Side-chain swaps in an antibody Fv against an S4-like RNA binding protein

The target is an S4-like RNA binding protein from Acholeplasmataceae: MNQFIMNNEIMTLTQFLKVNDYINSGGEAKYFLKEYVVLVNGIVCDQRGKKLYPKDIVIVNNDEYILIYDQES

The starting Fv, with each chain numbered sequentially: VH: QITLKESGPTLVKPTQTLTLTCTFSGFSLDTSGVGVSWIRQPPGKALEWLASIWSRDRKFNNPSLKSRLTVTKDTSKNQVVLTMTNMDPVDTATYYCARPPGMSSETADKNVWGQGTLVTVSS VL: DIQMTQSPSSLSTSVGDRVTITCRASQGISIFLAWYQQKPGKAPKLLIYAASSLVSGVASRFSGSGSGTDFTFTISSLQPEDVATYFCQQHYNGLWTFGQGTKLEIK

All structures and outcomes here are computed predictions, not laboratory measurements.

What happens with H:Arg56→Ser, in CDR-H2 of the heavy chain, where the arginine rests against target Asp46? The swap is predicted to be beneficial and becomes the baseline, the design on which the next step builds. Serine still touches Asp46, although neighboring H:Ser55 loses its hydrogen bond to that residue. The contacts do not explain the gain.

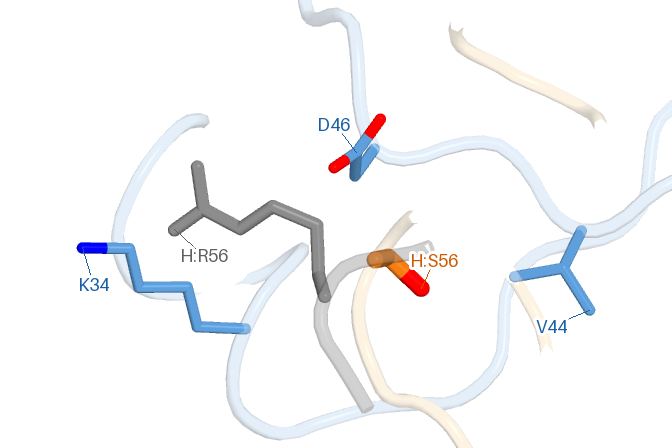
H:Arg56→Ser near target Lys34, Val44 and Asp46, with the old side chain gray, the new one orange and target residues blue. Only one of the repeated predictions is pictured each time, with dashes for its possible hydrogen bonds; a bond that most other predictions lack is treated as absent in the text.

How does H:Arg58→Ile fare, given that this CDR-H2 arginine hydrogen-bonds to the backbone of target Lys34 and Tyr36 and lies against Val37 and Val44? It is predicted to diminish binding, so arginine stays. Isoleucine keeps the valine contacts, but its side chain cannot donate hydrogen bonds. That probably accounts for the loss, though contacts elsewhere also shift.

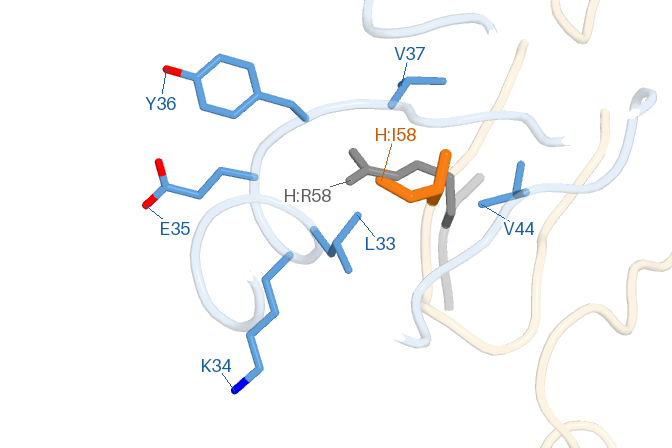
H:Arg58→Ile beside target Lys34, Tyr36, Val37 and Val44.

What follows from pairing H:Trp54→Phe with the light-chain swap L:Tyr92→Trp? The CDR-H2 tryptophan covers target Ile43 and Val44, while the CDR-L3 tyrosine touches Ile59 and hydrogen-bonds to Glu64. The pair is predicted to be strongly deleterious and is dropped. No reliable complex emerges. Keeping both positions aromatic seems insufficient, but neither swap can be blamed individually.

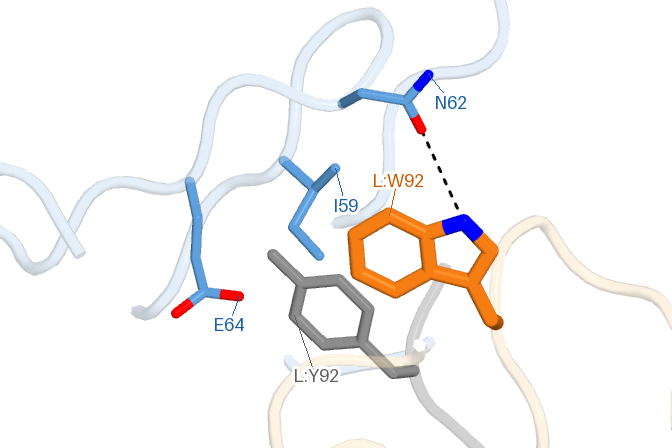
L:Tyr92→Trp with target Ile59, Asn62 and Glu64.

What do L:Phe32→Leu and L:His91→Phe do together? The original CDR-L1 phenylalanine sits against target Gly42, Ile57 and Ile59, and the CDR-L3 histidine makes no lasting contact. This step is predicted to boost binding, and both swaps join the baseline. L:Leu32 meets target Asn41 and Ile57, while L:Phe91 grazes Asn41 and Gly42. L:Ser30 and L:Tyr92 now reach Ile57, the tyrosine also reaching Met1, although H:Thr107 leaves Ile43 and L:Asn93 loses its hydrogen bond to Asn62. A closer fit around Ile57 may be the reason, with the credit going to the pair.

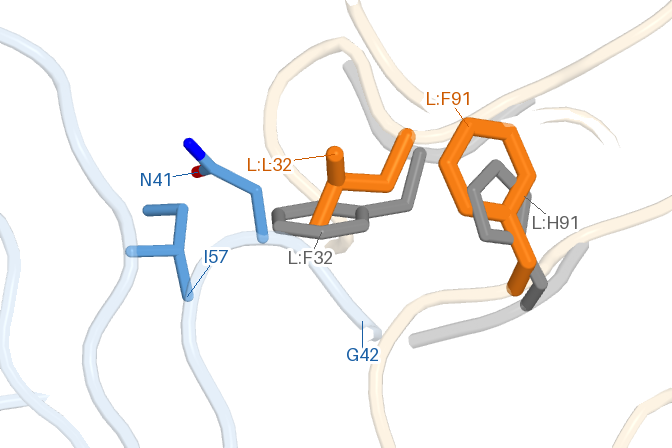
L:Phe32→Leu and L:His91→Phe near target Asn41, Gly42 and Ile57, with the old binder overlaid on the new pose.

How does the design respond to H:Ser56→Lys, H:Pro100→Ala and L:Trp96→Ile? The serine touches target Asp46, the CDR-H3 proline brushes Ile43, and the CDR-L3 tryptophan has no consistent target partner. The combination is predicted to diminish binding sharply, and the baseline stands. The Fv cannot be placed with confidence, so contacts offer no explanation. Losing proline might loosen CDR-H3, but the other swaps could equally be responsible.

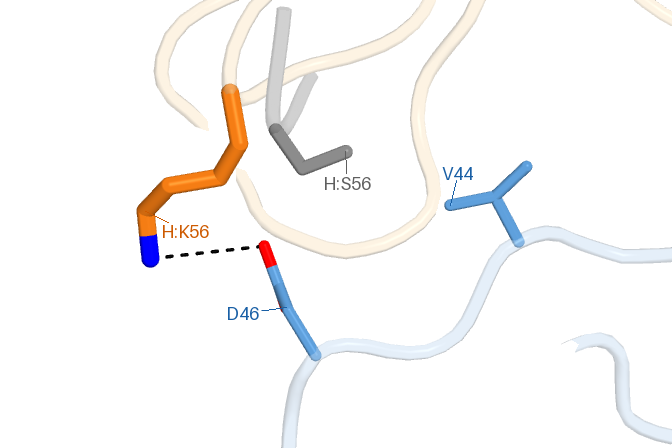
H:Ser56→Lys beside target Val44 and Asp46.

What comes of H:Arg58→Glu, H:Phe60→Thr and L:Leu32→Asn? The arginine bonds to the target backbone at Lys34 and Tyr36, the CDR-H2 phenylalanine covers Val37 and Val44, and the leucine meets Asn41 and Ile57. The step is predicted to be strongly deleterious and is discarded. The Fv shifts, leaving H:Glu58 against target Tyr53 and salt-bridged to Lys50, but near the like-charged Asp56. H:Thr60 loses steady contact, and L:Asn32 moves to Val44. Reversing a charge while removing hydrophobic surface probably undermines the original arrangement.

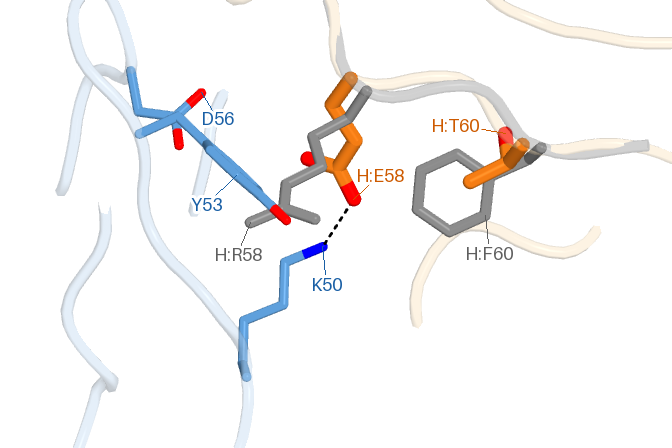
H:Arg58→Glu and H:Phe60→Thr near target Lys50, Tyr53 and Asp56, with the old binder overlaid on the new pose.

What is the effect of H:Gly33→Leu, L:Gln27→Asn and L:Asn93→Arg? The old residues only skim the target: the CDR-H1 glycine at Ile43 and Val44, the CDR-L1 glutamine at Glu64, and the CDR-L3 asparagine at Leu39 and Ile59. Together the swaps are predicted to diminish binding greatly, and none is kept. Yet H:Leu33 reaches target Ile43, Cys45, Gln47 and Lys50, and L:Arg93 gains a hydrogen bond to Asn62 and a salt bridge with Glu64, while L:Asn27 falls out of touch. These contacts do not explain the loss, and they show that a busier interface need not be a better one.

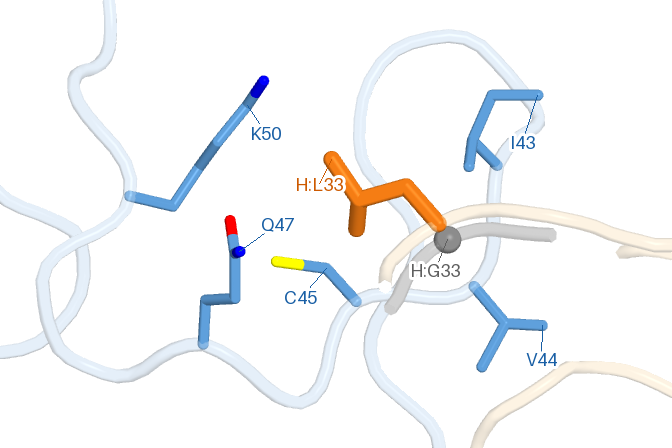
H:Gly33→Leu among target Ile43, Val44, Cys45, Gln47 and Lys50.

What does H:Phe60→Met do alone, replacing the ring that lies on target Val37 and Val44? It is predicted to be strongly deleterious, so phenylalanine remains. The variant has no dependable docked arrangement. Methionine is hydrophobic too, which suggests that these valines suit a broad, rigid ring better than a flexible chain.

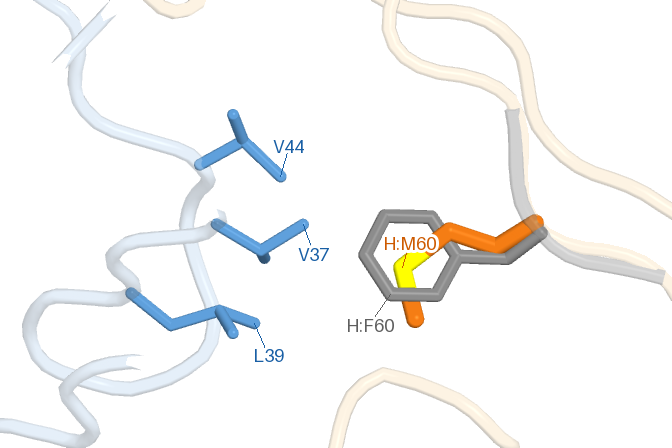
H:Phe60→Met near target Val37, Leu39 and Val44.

How does H:Arg58→Lys turn out, where arginine bonds to the backbone of target Lys34 and Tyr36 and leans on Tyr36, Val37 and Val44? The swap is predicted to boost binding and enters the baseline. Lysine preserves these contacts and adds a hydrogen bond to the backbone of Leu33. Its compact ammonium group probably fits the carbonyl oxygens exposed at this helix end better than arginine does, an interaction that neither isoleucine nor glutamate can offer.

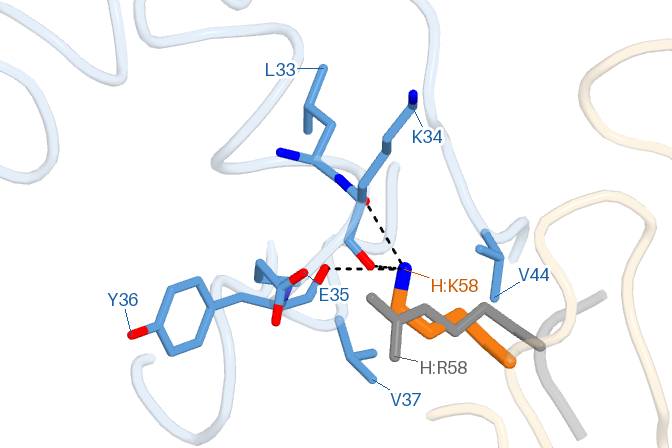
H:Arg58→Lys beside target Leu33, Lys34, Tyr36, Val37 and Val44.

What changes with H:Met103→Leu and H:Ser104→Asp in CDR-H3, where methionine touches target Asn41 and serine has no steady partner? The pair is predicted to be neutral, and the baseline is unchanged. Leucine takes over the Asn41 contact and aspartate stays unengaged, so the target probably meets much the same surface.

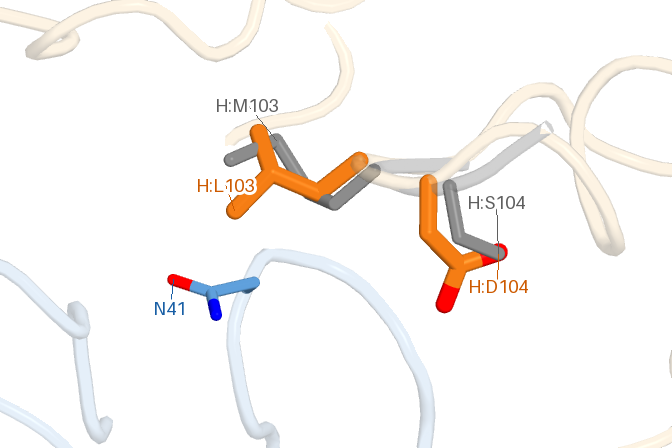
H:Met103→Leu and H:Ser104→Asp with target Asn41.

What results from combining H:Phe60→Met, L:Ser30→Thr and L:Tyr92→Phe? The heavy-chain ring covers target Val37 and Val44, the CDR-L1 serine touches Ile57, and the tyrosine spans Met1, Ile57, Ile59 and Glu64, hydrogen-bonding to the last. This step is predicted to be deleterious and is set aside. H:Met60 trades the valines for Leu39, L:Thr30 stays on Ile57, and L:Phe92 keeps the ring contacts without the hydrogen bond. Either lost interaction could matter. It is unclear why the penalty is milder than for H:Phe60→Met alone, though the baseline now includes H:Lys58.

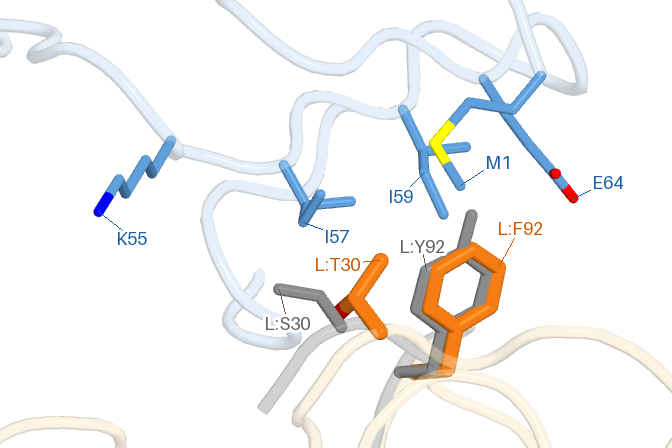
L:Tyr92→Phe and L:Ser30→Thr near target Met1, Ile57, Ile59 and Glu64.

How do L:Ser30→Asp, L:Leu32→Ile and L:Phe91→Leu fare? Beforehand, serine touches target Ile57, leucine meets Asn41 and Ile57, and phenylalanine grazes Asn41 and Gly42. The trio is predicted to diminish binding markedly and is not adopted. Local contacts change little, apart from L:Leu91 brushing only Gly42, but H:Lys58 loses its bond to the target Tyr36 backbone. Altered light-chain shape or charge may disturb the seating of the whole Fv, although the contacts explain little of so large an effect.

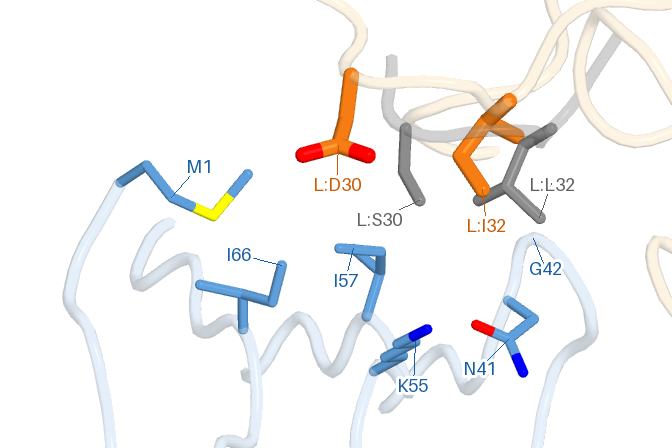
L:Leu32→Ile and L:Ser30→Asp near target Asn41, Gly42, Lys55 and Ile57.

What happens with H:Trp54→Ala and H:Ser56→Asn, where tryptophan covers target Ile43 and Val44 and serine adjoins Asp46? The pair is predicted to be strongly deleterious, and the baseline holds. No trustworthy placement is found, as in the earlier step that replaced H:Trp54. Losing the large ring over a hydrophobic patch is a plausible cause, though neither step isolates it.

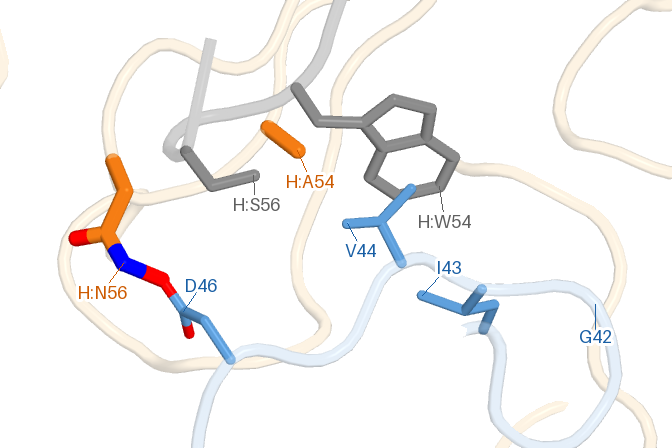
H:Ser56→Asn and H:Trp54→Ala beside target Gly42, Ile43, Val44 and Asp46.

What do L:Ser30→Thr and L:Phe91→Ala bring, given that serine touches target Ile57 and phenylalanine skims Asn41 and Gly42? They are predicted to diminish binding substantially, and neither is retained. L:Thr30 moves to target Met1, L:Ala91 only grazes Gly42, and L:Tyr92 loses Met1 and Ile57. New contacts from CDR-H3 to Asn41 and from L:Ile31 to Ile57 do not compensate. L:Phe91 may support the surrounding loops, but the threonine could also contribute.

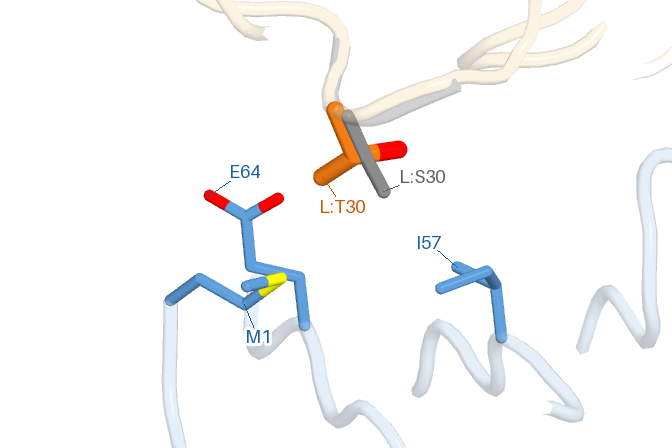
L:Ser30→Thr near target Met1, Ile57 and Glu64, with the old binder overlaid on the new pose.

What follows from H:Met103→Leu, L:Val55→Gln and L:Trp96→Leu? The methionine touches target Asn41, while the CDR-L2 valine and CDR-L3 tryptophan have no lasting target contact. The step is predicted to be beneficial, and all three swaps join the baseline. H:Leu103 still meets Asn41 and the others remain unengaged, so contacts do not explain the gain. Since H:Met103→Leu earlier appeared in a neutral pair, an indirect light-chain effect, perhaps on how the chains fit together, is possible.

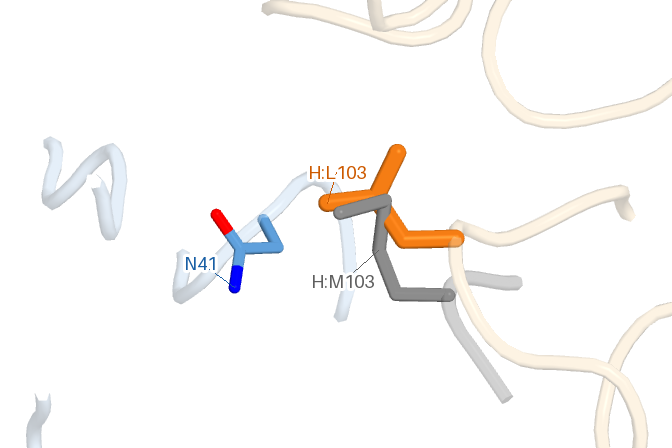
H:Met103→Leu beside target Asn41.

What does L:Leu32→Asn do alone, where leucine rests on target Asn41 and Ile57? It is predicted to be strongly deleterious, so leucine stays. Asparagine loses Ile57 and only brushes Asn41 and Gly42. The two side chains are similar in size, which suggests that this site needs nonpolar surface against Ile57.

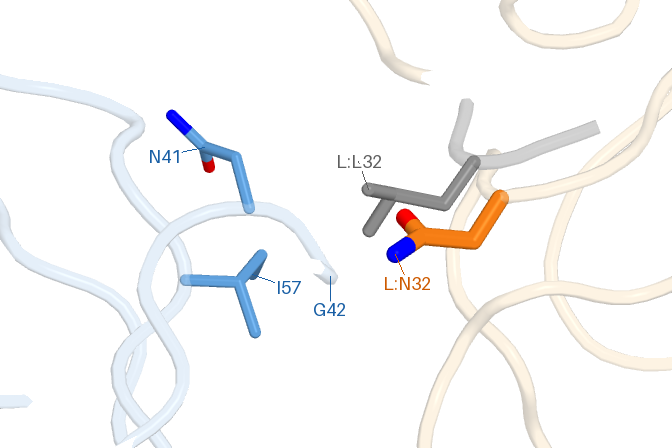
L:Leu32→Asn with target Asn41, Gly42 and Ile57.

The best design carries H:Arg56→Ser, H:Arg58→Lys, H:Met103→Leu, L:Phe32→Leu, L:Val55→Gln, L:His91→Phe and L:Trp96→Leu. Together they are predicted to boost binding greatly over the start, and the interface is modelled with confidence.

Its sequence is: VH: QITLKESGPTLVKPTQTLTLTCTFSGFSLDTSGVGVSWIRQPPGKALEWLASIWSSDKKFNNPSLKSRLTVTKDTSKNQVVLTMTNMDPVDTATYYCARPPGLSSETADKNVWGQGTLVTVSS VL: DIQMTQSPSSLSTSVGDRVTITCRASQGISILLAWYQQKPGKAPKLLIYAASSLQSGVASRFSGSGSGTDFTFTISSLQPEDVATYFCQQFYNGLLTFGQGTKLEIK

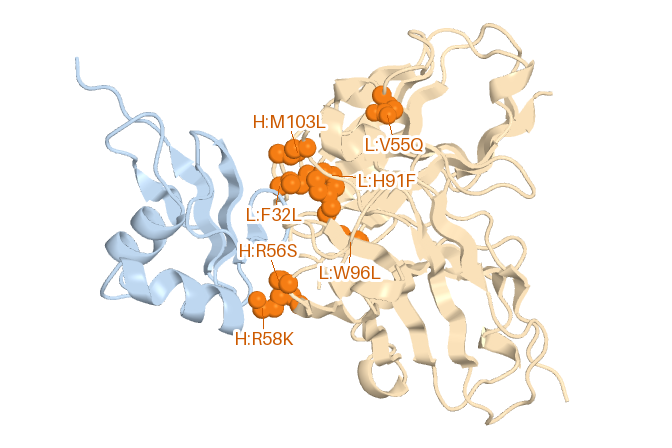
The whole final complex, with the target pale blue, the binder pale orange and side chains that differ from the start as orange spheres.

The predictions favor a binder that covers the target's hydrophobic patches and places hydrogen bonds at their edges. On the heavy chain, that means large rings at H:Trp54 and H:Phe60 over target Val37, Ile43 and Val44, with the more direct evidence for H:Phe60. H:Lys58 supplies a positively charged donor to the backbone of Leu33, Lys34 and Tyr36. Beside target Asp46, small H:Ser56 is preferred to arginine, and the untested H:Ser32 provides a hydrogen bond. Against Asn41, either H:Leu103 or the original methionine appears acceptable.

On the light chain, the predictions favor nonpolar L:Leu32 against target Ile57, with L:Ser30 and L:Phe91 nearby, and L:Tyr92 laying its ring across Met1, Ile57 and Ile59 while bonding to Glu64. They disfavor removing the donor at H:Lys58, exchanging H:Phe60 for a flexible chain, or making L:Leu32 polar. Combined swaps also caution against shrinking H:Trp54 or L:Phe91, replacing L:Tyr92, and adding bulk at lightly touching positions merely to gain contacts.